Researcher: The target is a bacterial type II toxin-antitoxin system HigB family toxin: MRIISNRALVEFAQTHPQAQSVLQGWRQVIEKNSFANWAQLKKTFNSVDKVADLAVFDVGGNKYRIIAYIRFEKQILYIKAVLTHSEYDKGAWKS

The starting binder is a nanobody: DVQLVESGGGLVQPGGSLRLSCAASESLSNFYLMAWYRQGPGEQRELVAVIDLDGDTDYADSVKGRFTISRDNAKNMVYLLMSNLRPEDTAVYYCNRLDEEPWGQGTQVTVSS

A model of the two together, with the target as the first chain:
Amino acid sequence: MRIISNRALVEFAQTHPQAQSVLQGWRQVIEKNSFANWAQLKKTFNSVDKVADLAVFDVGGNKYRIIAYIRFEKQILYIKAVLTHSEYDKGAWKS
Amino acid sequence: DVQLVESGGGLVQPGGSLRLSCAASESLSNFYLMAWYRQGPGEQRELVAVIDLDGDTDYADSVKGRFTISRDNAKNMVYLLMSNLRPEDTAVYYCNRLDEEPWGQGTQVTVSS
């Protein structure tokens, strides 16, 4: 599945250097696999949540959230935001 | 808060064209994704088009080949070029950062024979 854009991961890691290996690990799993639908995605990412039209990934043992829009038919994942768990809990990505 | 203001809606005949504009109150370079949604009478708001910071796009199947989303980061503008309009395209159109409150007032598009 293609990721758009890796820029979001790189920029978050610049301000959160401890996240870099976790985010690149997540990127590799997405890019190395095809996910035909939500059920297949959830088999690999069992903690992923669906919120409206968005996927919310819990990465790094609940430290970070990746918010994405997924087009399964195109095998494309669009990154909307990368957040700490506290930023996500405050709902800043919704306002 | 970021404000997004939609404009360019109107009344058009079937087969006509319109260009919608979305003006952002701050730099679009801070937003990885921008989108257009629409809401028809008595319907839920639906995603129509998405564009990322690098210009990659995705479309709802119902508008593929007829609508084009674009962004001008230097002007802080997002556009939706709508061609070959149909009565079923009649809706209020919203610009958004992908399912993010608050929603703007939108711009009305009416396609009527």
């Amino acid at each position: 599945m293609r990721i758009i854009s890796n820029r979001a991961l790189v920029e978050f890691a610049q301000t959160h250097p401890q996240a870099q290996s976790v985010l690149q690990g997540w990127r590799q799993v997405i890019e190395k696999n095809s996910f035909a639908n939500w059920a297949q995605l959830k088999k690999t990412f069992n903690s992923v949540d669906k919120v409206a039209d968005l996927a919310v990934f819990d990465v790094g043992g609940n430290k970070y959230r990746i918010i994405a829009y997924i087009r399964f038919e195109k095998q494309i994942l669009y990154i909307k935001a990368v957040l700490t768990h506290s930023e996500y809990d405050k709902g800043a990505w919704k306002s | 808060d970021v404000q997004l203001v939609e404009s360019g809606g109107g009344l058009v005949q079937p087969g006509g064209s319109l260009r919608l504009s979305c003006a952002a109150s701050e730099s679009l370079s801070n937003f990885y994704l921008m989108a257009w949604y629409r809401q028809g009478p008595g319907e839920q708001r639906e995603l129509v088009a998405v564009i990322d910071l690098d210009g990659d796009t995705d479309y709802a199947d119902s508008v593929k080949g007829r609508f084009t989303i674009s962004r001008d980061n230097a002007k802080n503008m997002v556009y939706l070029l709508m061609s070959n309009l149909r009565p079923e395209d009649t809706a209020v159109y919203y610009c958004n950062r992908l399912d993010e409150e608050p929603w703007g007032q939108g711009t009305q598009v009416t396609v009527s024979s």

Where does it sit?

Modeller: The site spans the target's strands around Ile4, Tyr69 and Tyr78, helix residues such as Arg7 and Glu11, and nearby loops. All structures and binding effects here come from computation, not experiment. Numbering is sequential along each chain, rather than by an antibody scheme.

Researcher: The first round is D52E. The binder's Asp52, in CDR2, rests against the target's Ile4. What happens?

Modeller: Predicted affinity is far lower, and no reliable pose emerges. The charge is unchanged, so the extra length may be awkward in this setting. The start remains the parent, the design each mutation is made from and compared with.

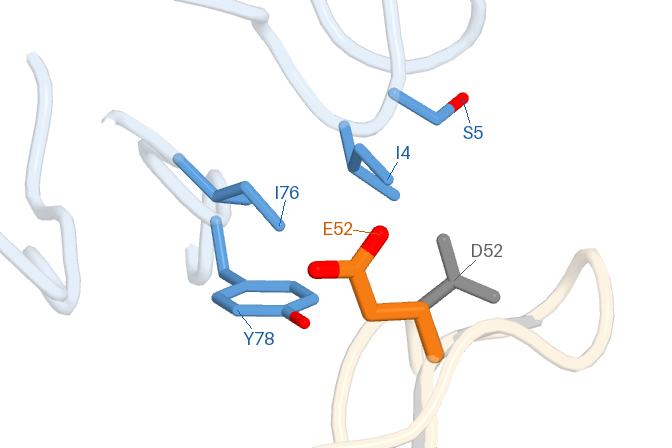
D52E near the target's Ile4, Ser5 and Tyr78, with the old side chain gray, the new one orange and target residues blue. Throughout, dashed lines are the polar contacts of just the one model drawn; some don't hold up in repeat predictions, and the text doesn't count them.

Researcher: What about L33Y? This CDR1 leucine lies against the target's Tyr78, Ile79 and Lys80.

Modeller: It is predicted to impair binding severely, leaving the placement uncertain. A bulky ring probably cannot fit where leucine meets the strand.

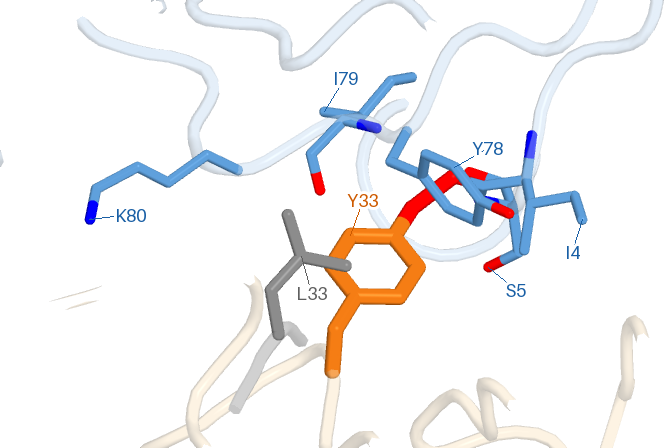
L33Y beside the target's Tyr78, Ile79 and Lys80.

Researcher: And D54Q, where the CDR2 aspartate forms a salt bridge with the target's Arg7?

Modeller: Predicted affinity falls sharply, with no dependable pose. This parent may rely on that charge pair, which neutral glutamine cannot make.

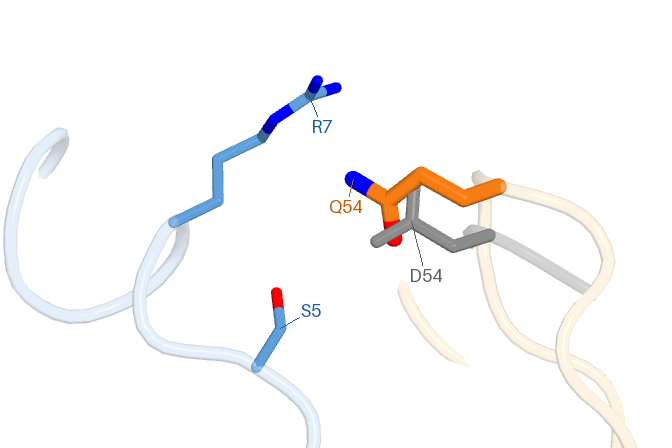
D54Q with the target's Ser5 and Arg7.

Researcher: E101D alters a CDR3 glutamate that only grazes the target's Lys94 and Ser95.

Modeller: That is predicted to impair binding, and the pose becomes uncertain. Such faint contacts don't explain the loss.

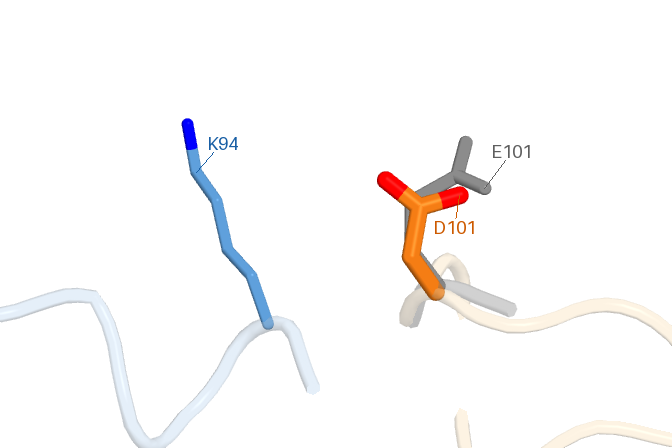
E101D near the target's Lys94.

Researcher: Next comes D54F+L98I+D99S+E100Q. The binder's Asp54 pairs with the target's Arg7. In CDR3, Leu98 touches the target's Tyr69, Asp99 brushes its Ala52 and Asp53, and Glu100 forms a salt bridge with its Lys80.

Modeller: Predicted affinity is higher, and this becomes the parent. Phe54 lies against the target's Arg7 and Glu11, and Ile98 keeps the Tyr69 contact. Ser99 hydrogen-bonds to the target's Asp53, while Gln100 bonds to its Lys80 and touches Lys94. The binder's Asp52 gains a hydrogen bond to the target's Ser5, though its Tyr32 loses one to Glu11. Removing an acid near the target's Asp53 may help, but this round cannot credit any single mutation.

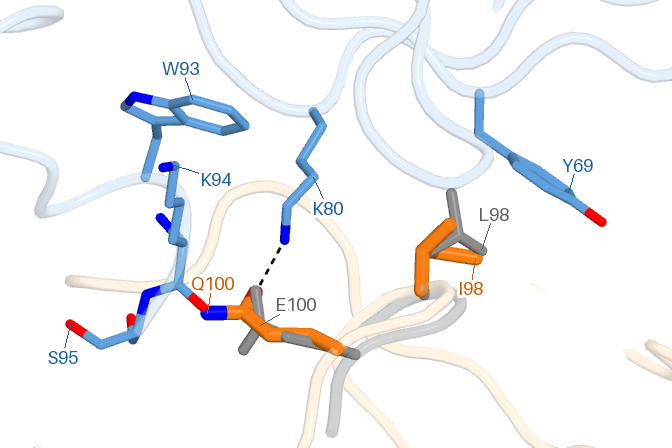
E100Q and L98I with the target's Tyr69, Lys80, Trp93 and Lys94.

Researcher: How does V50F fare? The CDR2 valine touches the target's Tyr78.

Modeller: Predicted affinity is much lower. Phenylalanine still meets Tyr78, and the binder's Tyr32 and Phe54 even gain contacts. Crowding is possible, but the contacts don't account for the drop.

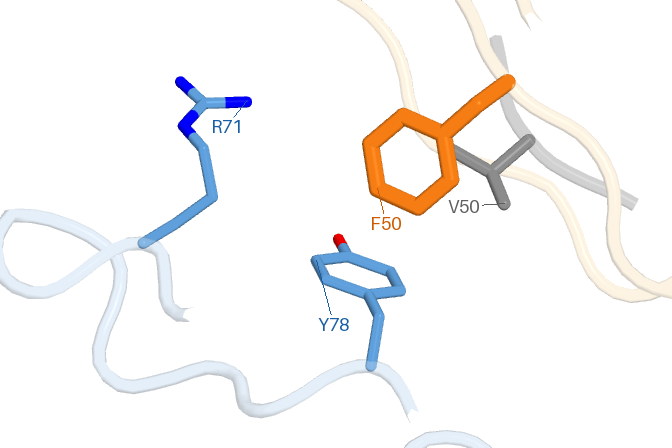
V50F beside the target's Arg71 and Tyr78.

Researcher: D52E comes up again, with the binder's Asp52 now hydrogen-bonded to the target's Ser5.

Modeller: Here it is predicted to improve binding, and it joins the parent. Glutamate keeps the Ser5 bond and also reaches the target's Ile4. The binder's Tyr32 regains its bond to the target's Glu11 and touches Lys80, although the binder's Tyr59 loses a backbone bond to Lys74. The intervening mutations presumably let the longer side chain fit.

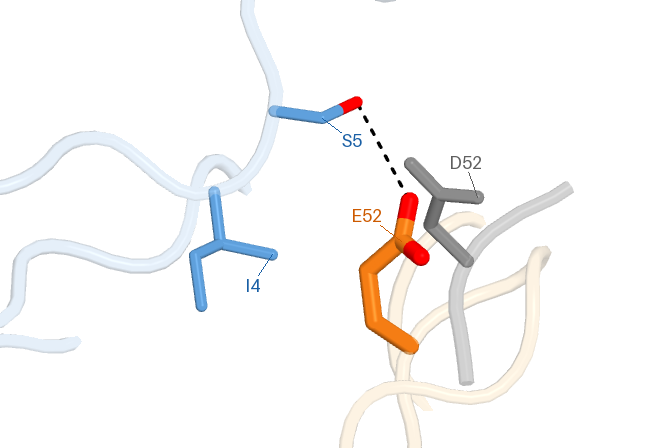
D52E with the target's Ile4 and Ser5.

Researcher: Then Q100L. The binder's glutamine hydrogen-bonds to the target's Lys80 and Ala92 backbone, and lies against Trp93 and Lys94.

Modeller: Predicted affinity is lower. Leucine instead touches the target's Ala52 and Leu54, with a backbone bond to Lys94. The binder's Ser99 loses its bond to the target's Asp53, and its Asp58 loses a salt bridge to Arg71. The new contacts apparently don't repay the lost polar ones.

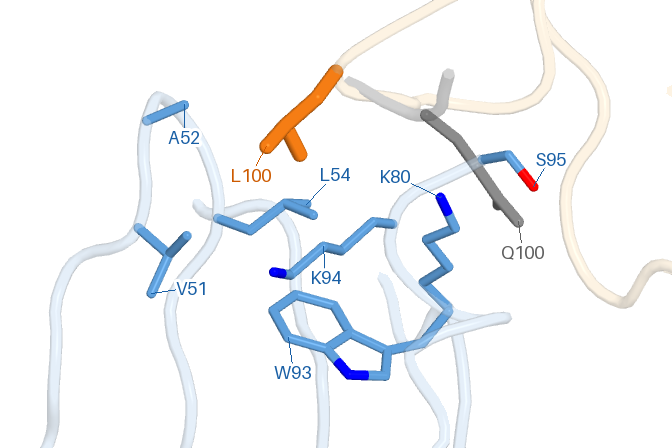
Q100L among the target's Ala52, Leu54, Lys80 and Lys94.

Researcher: What of R97K? This CDR3 arginine has a backbone hydrogen bond with the target's Lys80.

Modeller: It is predicted to impair binding. The bond survives, while the binder's Tyr32 loses touch with Lys80. Arginine may help shape the loops, though the contacts say little.

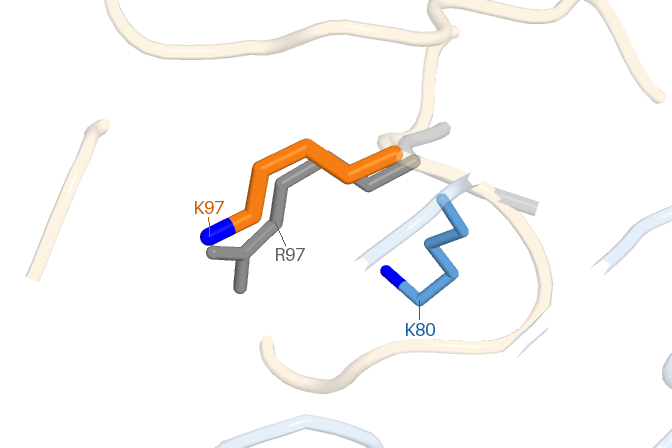
R97K beside the target's Lys80.

Researcher: D58Q changes a CDR2 aspartate that forms salt bridges with the target's Arg71 and Lys74 and touches Tyr78.

Modeller: A large loss of affinity is predicted. Glutamine keeps only the Tyr78 contact, suggesting that this basic patch needs a negative partner.

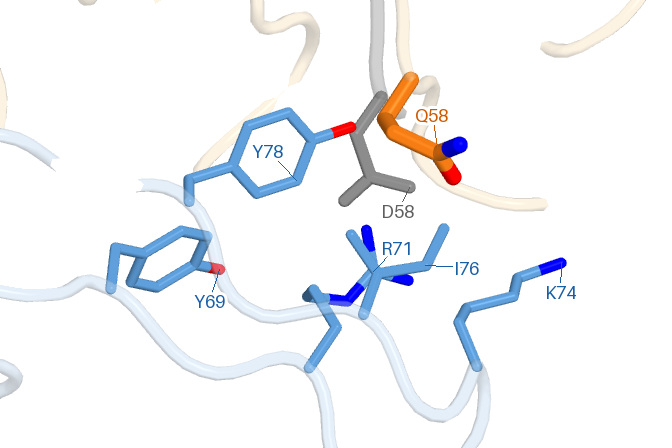
D58Q with the target's Arg71, Lys74 and Tyr78.

Researcher: And D58W, replacing that same partner of the target's Arg71 and Lys74?

Modeller: It is predicted to impair binding heavily, and no convincing pose is found. Tryptophan also removes the charge, and its bulk probably adds a clash.

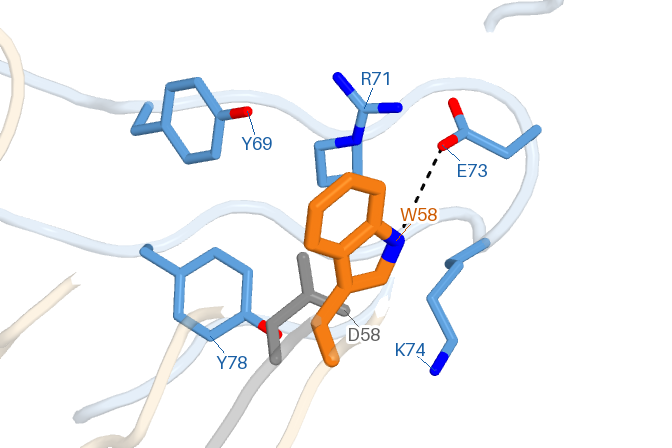
D58W near the target's Tyr69, Arg71, Lys74 and Tyr78.

Researcher: I98L restores the starting residue. The binder's isoleucine sits against the target's Leu54 and Tyr69.

Modeller: Predicted affinity drops steeply. The pose shifts, and leucine touches the target's Tyr69 and Tyr78 but not Leu54. The binder's Leu47 leaves the target's Tyr69, and its Tyr32 loses the Glu11 bond. Isoleucine's branching near the backbone seems to seat this parent better.

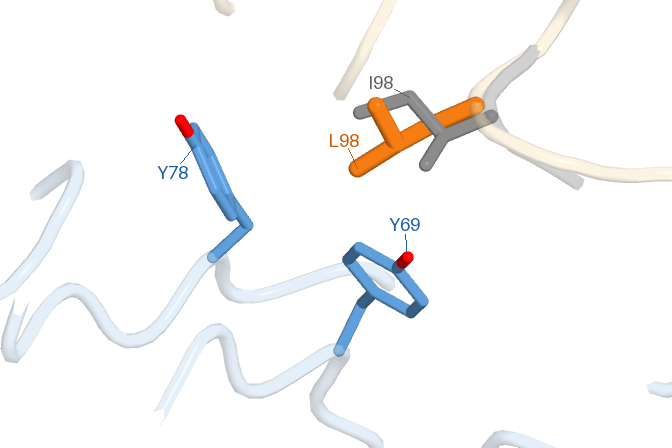
I98L beside the target's Tyr69 and Tyr78.

Researcher: Now F54G+D58L+I98L+Q100E. On the target, the old residues meet, respectively, Arg7; Arg71, Lys74 and Tyr78; Leu54 and Tyr69; and Lys80 and the Ala92–Lys94 loop.

Modeller: Together they are predicted to impair binding greatly, with no trustworthy pose. Losing the binder's Asp58 or Ile98 is costly alone, so both are suspects, but the effects cannot be separated here.

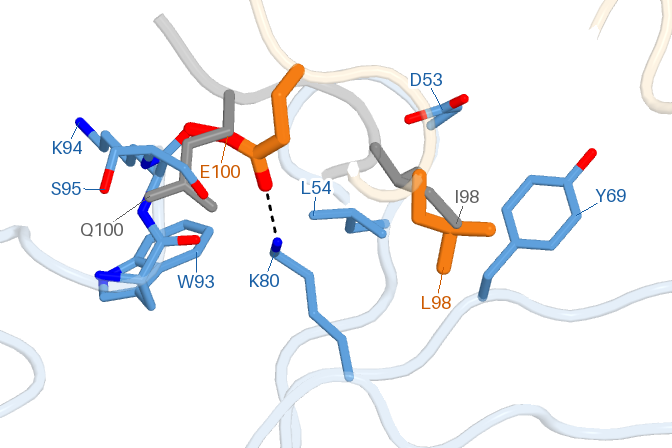
Q100E and I98L with the target's Leu54, Tyr69, Lys80 and Lys94.

Researcher: What does S99I do? The binder's serine hydrogen-bonds to the side chain and backbone of the target's Asp53 and touches its Leu54.

Modeller: Predicted affinity goes down. Isoleucine only skims those residues, and lacking a hydroxyl, it is probably a poor partner for the aspartate.

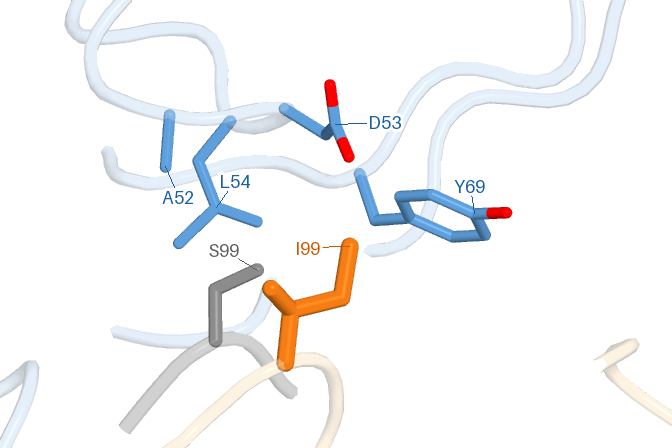
S99I near the target's Asp53 and Leu54.

Researcher: R97W returns to the binder arginine with the backbone bond to the target's Lys80.

Modeller: Predicted affinity is far lower. That bond disappears, and tryptophan makes only glancing contact with the target's Lys80, Lys94 and Ser95. The binder's Glu101 also loses its backbone bond to Lys94, so the ring may distort CDR3.

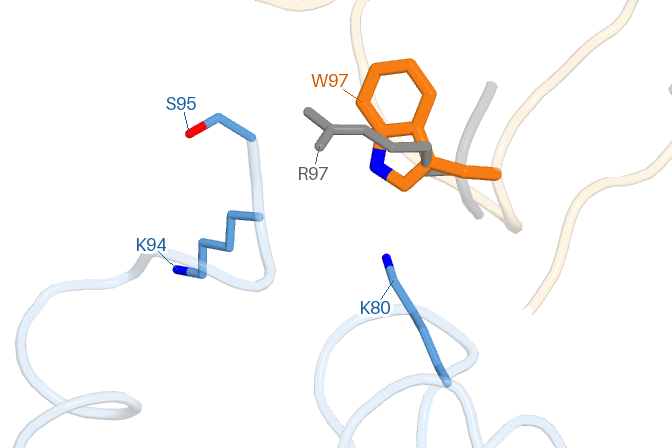
R97W with the target's Lys80, Lys94 and Ser95.

Researcher: How about F54Q? The binder's phenylalanine leans on the target's Arg7.

Modeller: It is predicted to improve binding, and is carried into the parent. Glutamine hardly reaches the target's Ser5 and Arg7, so contacts don't explain the gain. Glutamine here is unfavorable in the starting design, but the remodelled interface may no longer need a grip on Arg7.

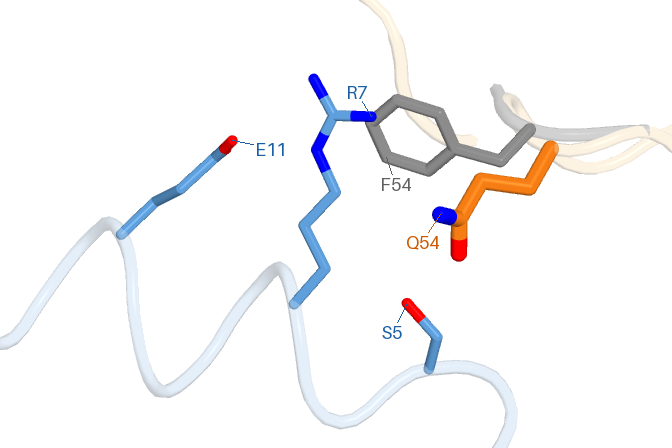
F54Q near the target's Ser5, Arg7 and Glu11.

Researcher: And I98E? The binder's isoleucine touches the target's Leu54 and Tyr69, with a backbone bond to Lys80.

Modeller: It is predicted to impair binding drastically, and the pose is unresolved. A charge probably sits badly against this hydrophobic patch.

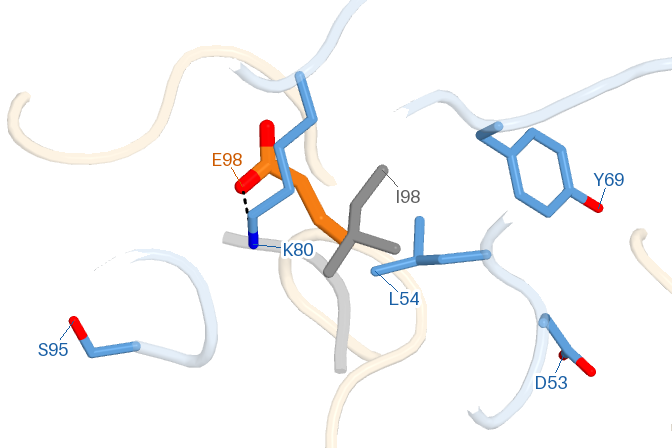
I98E among the target's Asp53, Leu54, Tyr69 and Lys80.

Researcher: Which design comes out best overall?

Modeller: The one carrying D52E+D54Q+L98I+D99S+E100Q, with a confidently modelled interface and much higher predicted affinity than the start: DVQLVESGGGLVQPGGSLRLSCAASESLSNFYLMAWYRQGPGEQRELVAVIELQGDTDYADSVKGRFTISRDNAKNMVYLLMSNLRPEDTAVYYCNRISQEPWGQGTQVTVSS

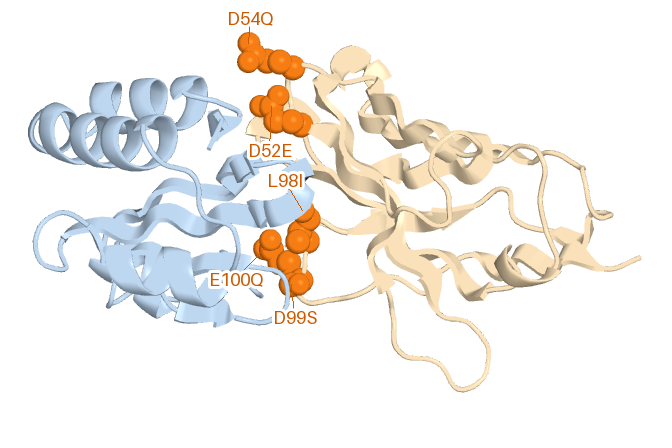
The whole final complex, with the target pale blue, the binder pale orange and side chains that differ from the start as orange spheres.

Researcher: So what does this target want from a binder?

Modeller: The predictions favor compact hydrophobic side chains on the target's strands: the binder's Ile98 against Leu54 and Tyr69, its Leu33 against Tyr78 to Lys80, and its Val50 by Tyr69. They favor an acid at binder position 58, facing the target's Arg71 and Lys74. In CDR3 they prefer Arg97 and neutral hydrogen-bonding residues, with Ser99 meeting the target's Asp53 and Gln100 its Lys80 and Ala92.

They disfavor aromatic rings at binder positions 33, 50, 58 and 97, leucine or glutamate at 98, and hydrophobic replacements at 99 and 100. The binder's Glu52 and Gln54 are favored only in the remodelled design, so each needs judging alongside the mutations already present.